The target was an RNA polymerase subunit H/Rpb5 C-terminal domain-containing protein from a viral metagenome.

Target sequence (possibly a single domain of the protein): MASYENLSISVEYNSKEIYQITIENILKMLKRRNLIDSVEDEYKKLEKDIGNKLIYSLILNNNTTCGIYFLNIKISTIVVNSPLDDYLSNNTEVNKIIIAKEVTKKVIKQITTEYKNTEFFFEYEMLEDLPNKVYIPEHKILNNAEKEELLSKFTESELSRIIVTDIMSRYYGAKIGDIFRICRPSFTSGKNIFYRKVVNGSLDILF

Starting minibinder sequence: QSVEALMRANPANMSEEEIEELLAIVRQMLREIREAQKGDGDDDDVVFTREMVPLIILIQRLRLYL

All structures and binding outcomes below were computed, and none was measured in an experiment.

## Trial 1

The first edit was Glu4→Pro, in the binder's first helix, where the glutamate had no consistent contact with the target. It made predicted binding essentially no different, and the starting design was retained.

Pro4 also stayed clear of the target. Elsewhere, binder Arg34 reached target Phe207, and binder Phe48 and Ile56 met target Leu206, with Ile56 leaving Phe207. Position 4 probably contributed little to the interface.

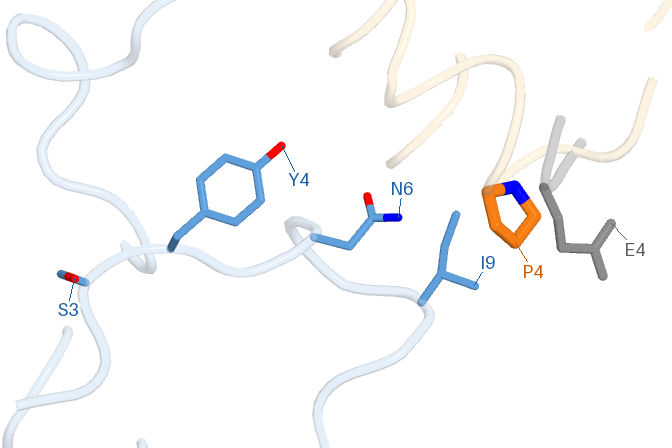
Glu4→Pro with target Ser3, Tyr4, Asn6 and Ile9; in the close-ups, the old side chain is gray, the new one orange and the target's residues blue. These views use one predicted model apiece and draw its polar contacts as dashes; the discussion ignores those that don't recur across predictions.

## Trial 2

This trial combined Glu4→Val, Asp43→Trp and Tyr65→Leu. Binder Asp43, in the loop before the third helix, formed a salt bridge with target Lys105. Tyr65, at the end of that helix, lay against target Tyr135 and Pro137 and hydrogen-bonded to the Tyr135 backbone, while its own backbone bonded to target Arg184. The set hurt predicted binding and was discarded.

The variant could not be placed reliably on the target. Removing the Asp43 charge or the Tyr65 ring and hydroxyl seemed a likelier cause than changing the noncontacting Glu4, but the effects were not separated.

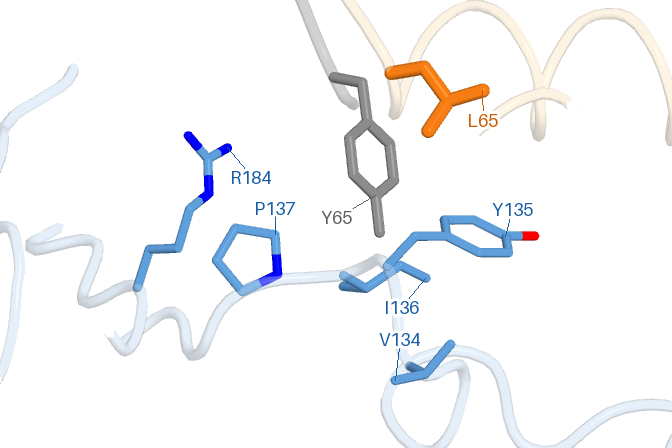
Tyr65→Leu with target Val134, Tyr135, Ile136, Pro137 and Arg184.

## Trial 3

The edits were Val46→Gln, Ile56→Trp and Gln60→Leu. Binder Val46, in the loop, grazed target Val103, Thr104 and Lys105. In the third helix, Ile56 rested against target Tyr124 and Phe207, and Gln60 touched target Ile167 and hydrogen-bonded to Glu125. These edits compromised predicted affinity and were not kept.

No dependable bound structure emerged. Tryptophan may have been too bulky beside the target's aromatic rings, and leucine could not supply the glutamine's side-chain hydrogen bond.

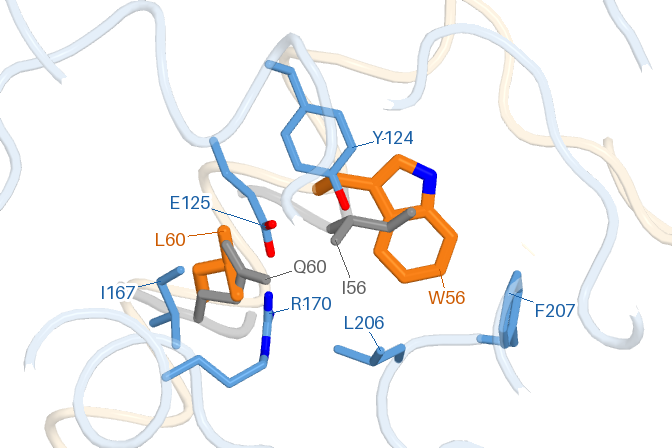
Ile56→Trp and Gln60→Leu with target Tyr124, Glu125, Ile167, Leu206 and Phe207.

## Trial 4

Asp45→Phe was tested alone, at a binder loop residue that only brushed target Thr104 and Lys106. It made predicted binding weaker and was dropped.

The binder's placement became uncertain, which the aspartate's faint contacts did not explain. An acidic loop may suit this lysine-rich part of the target, or a large ring may disturb the way the loop lies.

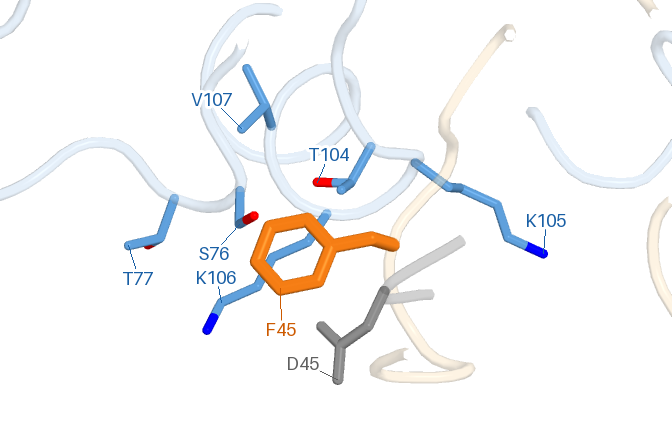
Asp45→Phe, with the variant laid onto the earlier design's pose, near target Ser76, Thr104, Lys105 and Lys106.

## Trial 5

Next came Glu4→Met, Asn10→Ile and Arg50→Phe. Binder Glu4 had no lasting contact, loop residue Asn10 lightly touched target Tyr135, and Arg50 in the third helix lightly touched target Glu102. Together the edits left predicted binding about the same, so the starting design stood.

Met4 reached target Tyr124 and Glu128, Ile10 made no stable contact, and Phe50 lay against Glu102 and bonded to it through its backbone. The third helix gained contacts with target Phe122, Tyr124 and Glu125, but binder Ile59 left target Phe207 and binder Arg61 left Tyr135. Gains and losses may have offset each other.

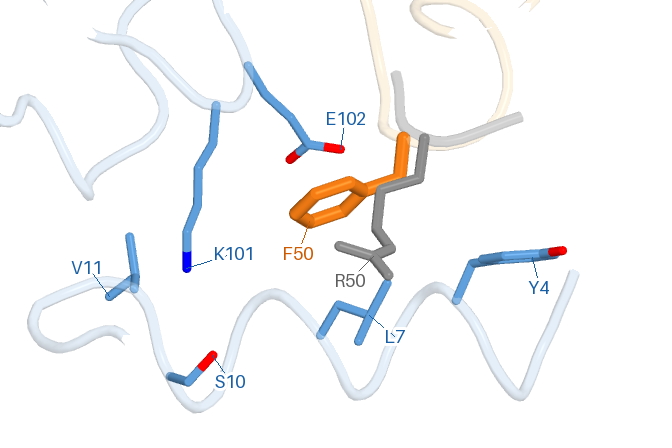
Arg50→Phe with target Tyr4, Leu7, Lys101 and Glu102.

## Trial 6

This trial introduced Asp44→Asn, Phe48→Trp and Ile59→Tyr. Binder Asp44 formed salt bridges with target Lys105 and Lys109 and a backbone hydrogen bond with Lys106. Phe48, in the same loop, paired its backbone with target Val103 and nestled among Thr104, Lys105, Ile108, Phe122 and Phe207. Ile59, in the third helix, also touched Phe207. The combination reduced predicted affinity and was rejected.

The modelled complex was unreliable. Asparagine kept the aspartate's shape without its charge, and the larger aromatics may have crowded the surface around target Phe207; any of these could have contributed.

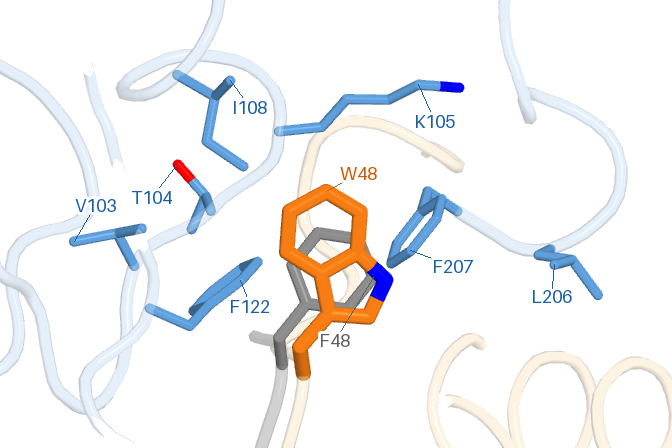
Phe48→Trp with target Val103, Lys105, Ile108, Phe122 and Phe207.

## Trial 7

The edits were Val3→Ser, Asp43→Asn and Leu66→Phe. Binder Val3, in the first helix, had no regular partner, Asp43 paired with target Lys105, and the terminal Leu66 hydrogen-bonded through its backbone to target Arg196. Predicted binding became weaker, and the edits were set aside.

No binding mode could be assigned with confidence. As in trial 2, the charge at binder position 43 had been removed, which suggested a role for it, although other edits accompanied it both times.

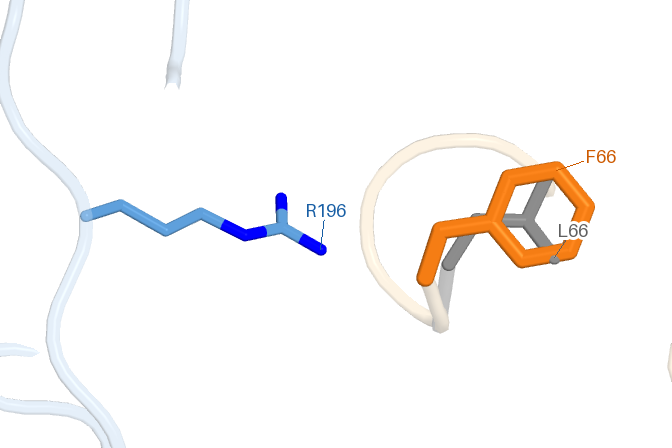
Leu66→Phe with target Arg196.

## Trial 8

Glu4→His was combined with Val53→Ile and Leu64→Asn, both in the binder's third helix. Glu4 was free of the target, Val53 touched target Tyr124, and Leu64 sat against target Ile136, Pro137 and Met168. The set did not appreciably change predicted binding and was not adopted.

His4 found no steady partner, while Ile53 added target Phe122. Asn64 kept Pro137 and exchanged the other hydrophobic contacts for a hydrogen bond to target Arg196. Elsewhere, binder Val46 gained a backbone bond with target Lys105, while binder Gln60 and Leu66 lost their hydrogen bonds. The site around binder position 64 appeared able to use polar as well as nonpolar groups.

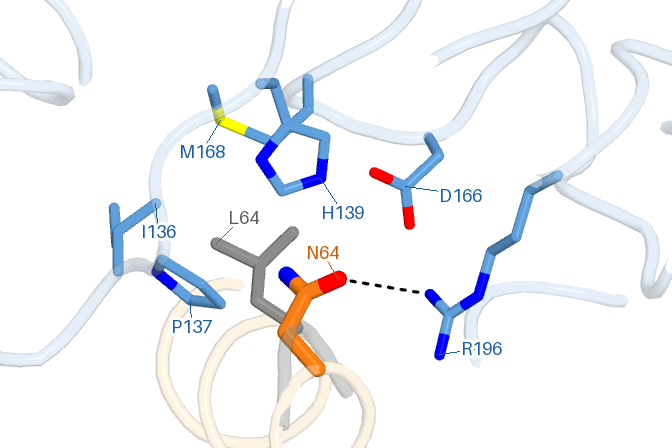
Leu64→Asn with target Ile136, Pro137, Met168 and Arg196.

## Trial 9

This trial made the edits Asp44→Gln, Ile59→Met and Leu66→Trp. Binder Asp44 bridged target Lys105 and Lys109, Ile59 contacted target Phe207, and the Leu66 backbone bonded to target Arg196. The edits lowered predicted affinity and were abandoned.

The variant had no well-defined position on the target. Glutamine, like asparagine earlier, could not form the salt bridges of Asp44, a plausible cause that could not be separated from the other changes.

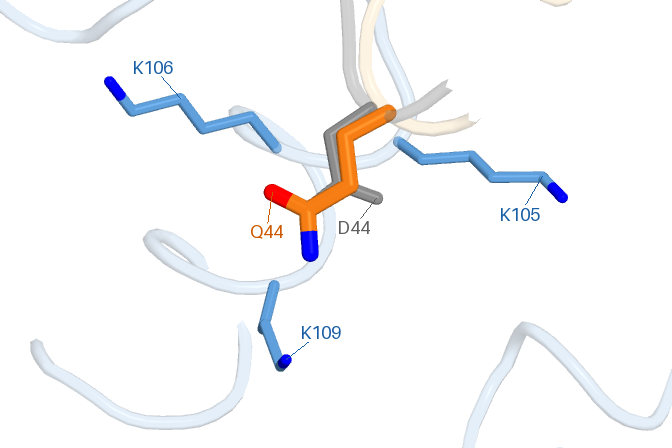
Asp44→Gln with target Lys105, Lys106 and Lys109.

## Trial 10

The edits were Glu4→Ala, Asp43→Pro and Val46→Ile. Binder Glu4 lay outside the interface, Asp43 held its salt bridge to target Lys105, and Val46 skimmed target Val103 to Lys105. They made predicted binding weaker, and the starting design remained the best design so far.

The bound arrangement was again uncertain. Proline at position 43 both removed the charge and constrained the loop backbone, making it a likelier cause than the conservative change at position 46.

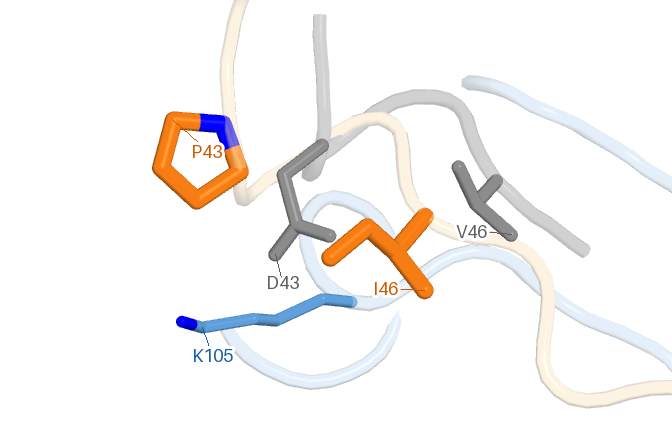
Val46→Ile and Asp43→Pro with target Lys105.

## Trial 11

Ile57→Phe was the only edit, at a residue of the binder's third helix that leaned on target Tyr124. It was detrimental to predicted binding and was not carried forward.

No trustworthy complex was obtained. Since both side chains are hydrophobic, shape was the probable issue: the longer, rigid ring may not have fitted beside Tyr124 with the helix in its original position.

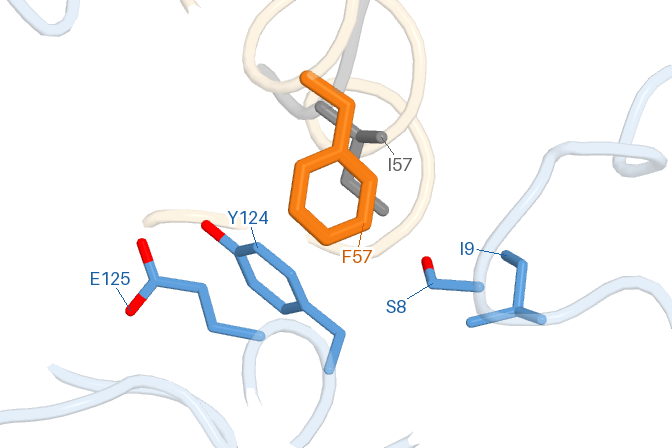
Ile57→Phe with target Ser8, Ile9, Tyr124 and Glu125.

## Trial 12

This trial brought together Glu4→Pro, Val46→Ile and Pro54→Ala. Neither binder Glu4 nor Pro54, in the third helix, had a persistent target contact, and Val46 only grazed target Val103 to Lys105. The combination boosted predicted affinity and became the best design so far, with all three edits carried forward.

Pro4 brushed target Asn6, Ile46 formed a backbone hydrogen bond with target Lys105, and Ala54 settled against target Tyr124. Binder Arg50, Val53 and Ile57 gained target Tyr124, Phe122 and Glu125, respectively. The Asp44 salt bridge to Lys105, the Ile59 contact with Phe207 and the Gln60 hydrogen bond to Glu125 were lost.

Replacing proline may have made the helix more regular, and isoleucine favors the extended backbone suited to such pairing. However, similar contacts had appeared in trials 5 and 8 without a predicted gain, so they did not fully explain the result. Glu4→Pro had been neutral alone, and neither other edit was isolated.

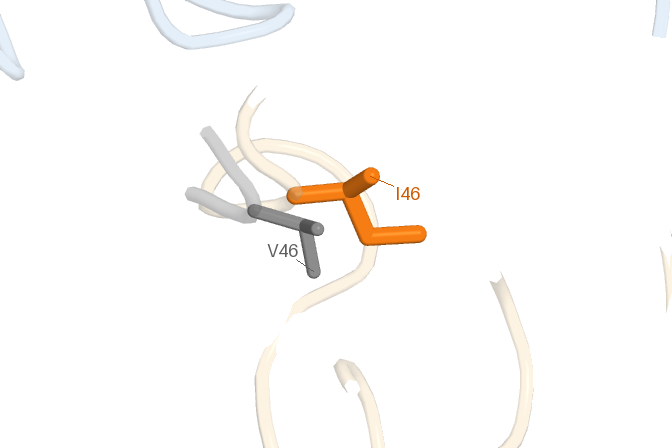
Val46→Ile, with no target residue close enough to be drawn.

## Trial 13

The single edit was Leu64→Tyr. In the best design so far, binder Leu64 touched target Pro137 and His139, and its backbone hydrogen-bonded to target Arg184. The edit made predicted binding much stronger and was kept.

Tyr64 preserved those contacts, extended to target Ile136, Asp166 and Met168, and hydrogen-bonded to Asp166. Tyrosine probably suited this mixed site because its ring covered nonpolar surface while its hydroxyl reached the carboxylate, a combination that neither leucine nor asparagine offered. Farther away, binder Arg27 gained target Phe207 and a hydrogen bond to the Leu206 backbone, and binder Ile59 met Leu206, while binder Phe48 left Phe207.

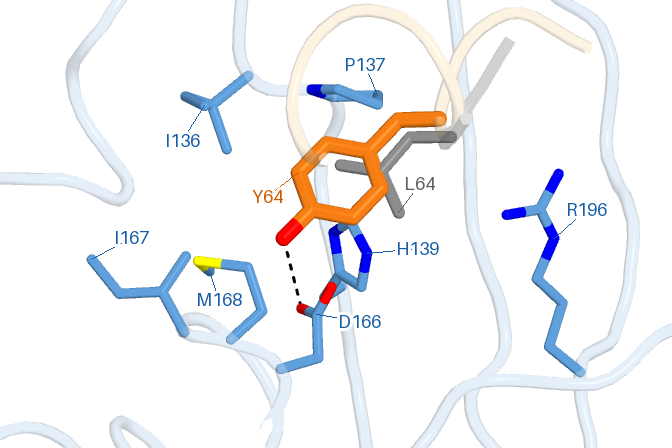
Leu64→Tyr with target Ile136, Pro137, His139, Asp166 and Met168.

## Trial 14

The edits were Asn13→Leu, Asp45→Phe and Gln60→Arg. In the binder's loops, Asn13 grazed target Phe187 and Asp45 grazed target Thr104. Gln60 now lay against target Asp166, Ile167 and Leu206 and hydrogen-bonded to the Ile167 backbone. The set badly hurt predicted binding and was discarded.

The binder shifted on the target. Leu13 touched Phe187, and Phe45 spread across target Lys74 to Ser76 and Glu102 to Thr104. Arg60 formed a salt bridge with target Glu125 but came close to the like-charged target Arg170. Binder Arg27 lost its bond to Leu206, Arg34 left target Phe207, and Asp43 lost target Lys105. The new contacts apparently did not compensate for those displaced.

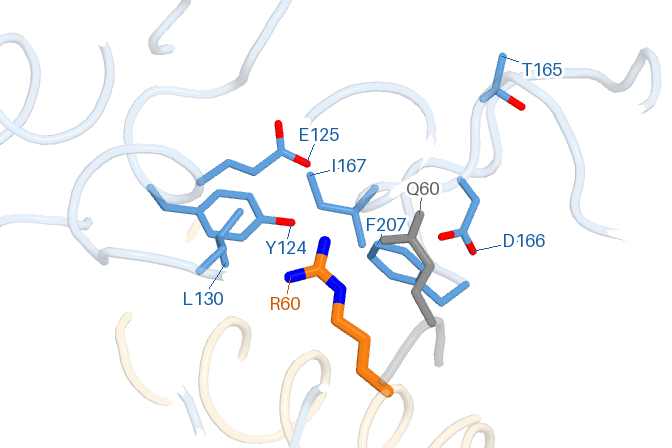
Gln60→Arg with target Glu125, Asp166, Ile167 and Phe207.

## Trial 15

Asp45→Phe and Gln60→Arg were next combined with Ile57→Phe. Binder Asp45 and Gln60 began with the contacts just described, and Ile57 rested on target Tyr124 and Glu125. Predicted affinity fell sharply, and none of the edits was retained.

The binder moved again, and Phe45 and Arg60 found the same partners as in trial 14. Phe57 kept Tyr124 and reached target Leu7, Glu128 and Leu130, while binder Arg27, Arg34 and Asp43 suffered the same losses as before. The shared edits were the likeliest cause of the shift. Both phenylalanines had been unfavorable alone in the starting design, so the contribution of Arg60 remained unclear.

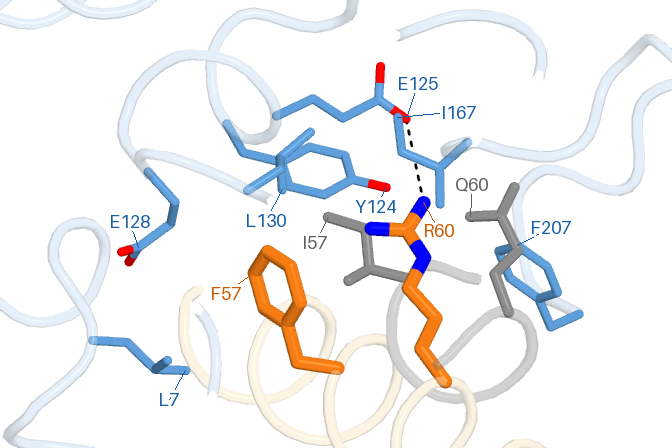
Gln60→Arg and Ile57→Phe with target Leu7, Tyr124, Glu125, Glu128, Leu130 and Ile167.

## Trial 16

This trial combined Ala12→Ile, Asp45→His and Ala54→Trp. Binder Ala12, in a loop, was in slight contact with target Phe187, as was Asp45 with target Thr104, and Ala54 sat against target Tyr124. The edits made predicted binding much weaker and were rejected.

In the shifted complex, Ile12 covered target Pro185 to Phe187. His45 touched target Lys74, Ser76, Val103 and Thr104 and hydrogen-bonded to the Ile75 backbone. Trp54 had no stable contact, and binder Arg27 and Leu30 came away from the target's C-terminus. A ring at position 45 may again have drawn the loop toward Lys74, and tryptophan may have been too large for the place alanine had occupied.

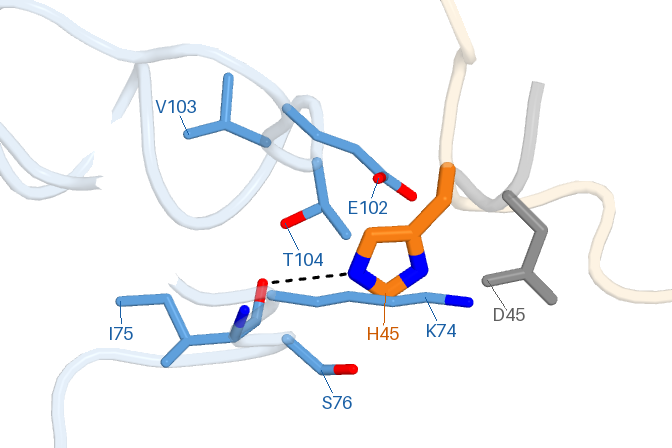
Asp45→His, with the old binder laid onto the new pose, near target Lys74, Ile75, Ser76, Val103 and Thr104.

## Final design

The best design overall came from trial 13 and carried Glu4→Pro, Val46→Ile, Pro54→Ala and Leu64→Tyr. Its predicted binding was far stronger than that of the starting design, and its interface was modelled with confidence.

Final sequence: QSVPALMRANPANMSEEEIEELLAIVRQMLREIREAQKGDGDDDDIVFTREMVALIILIQRLRYYL

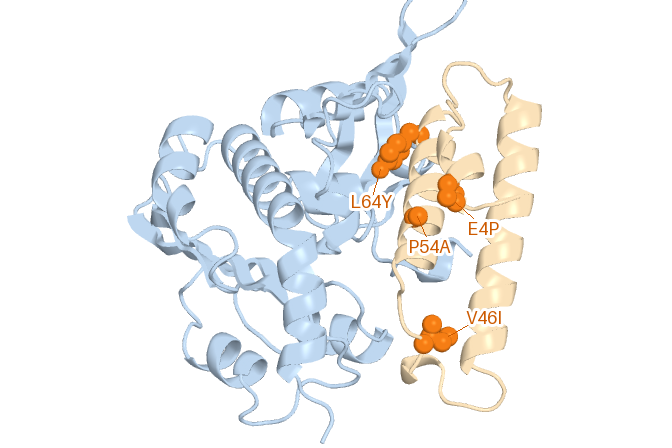
The whole final complex, with the target in pale blue, the binder in pale orange and the side chains that differ from the start as orange spheres.

## What the predictions favored

The clearest preference was for tyrosine at binder position 64, with its ring against target Ile136, Pro137, His139 and Met168 and a hydrogen bond to Asp166. Beside it, binder Tyr65 covered target Tyr135 and Pro137, and Gln60 supplied a neutral polar group for the target Ile167 backbone. Earlier in that helix, the predictions favored small or aliphatic side chains at binder positions 53, 54 and 57, facing target Tyr124. The target's C-terminal Leu206 and Phe207 were held by binder Ile56 and Ile59, together with Arg27, Leu30 and Arg34 from the second helix.

In the binder's loop, the favored arrangement had aspartates at positions 43 and 44 for target Lys105 and Lys109, backbone pairing through residues 44, 46 and 48, and Phe48 against target Ile108 and Phe122. Binder position 4 tolerated varied side chains.

The predictions argued against rings at binder positions 45 and 57. Removing the charge at 43 or 44, placing tryptophan at 48, 54 or 56, and replacing Gln60 were also disfavored, though these were tested only alongside other edits. Added bulk was best avoided where it won local contacts but moved the binder away from its existing ones.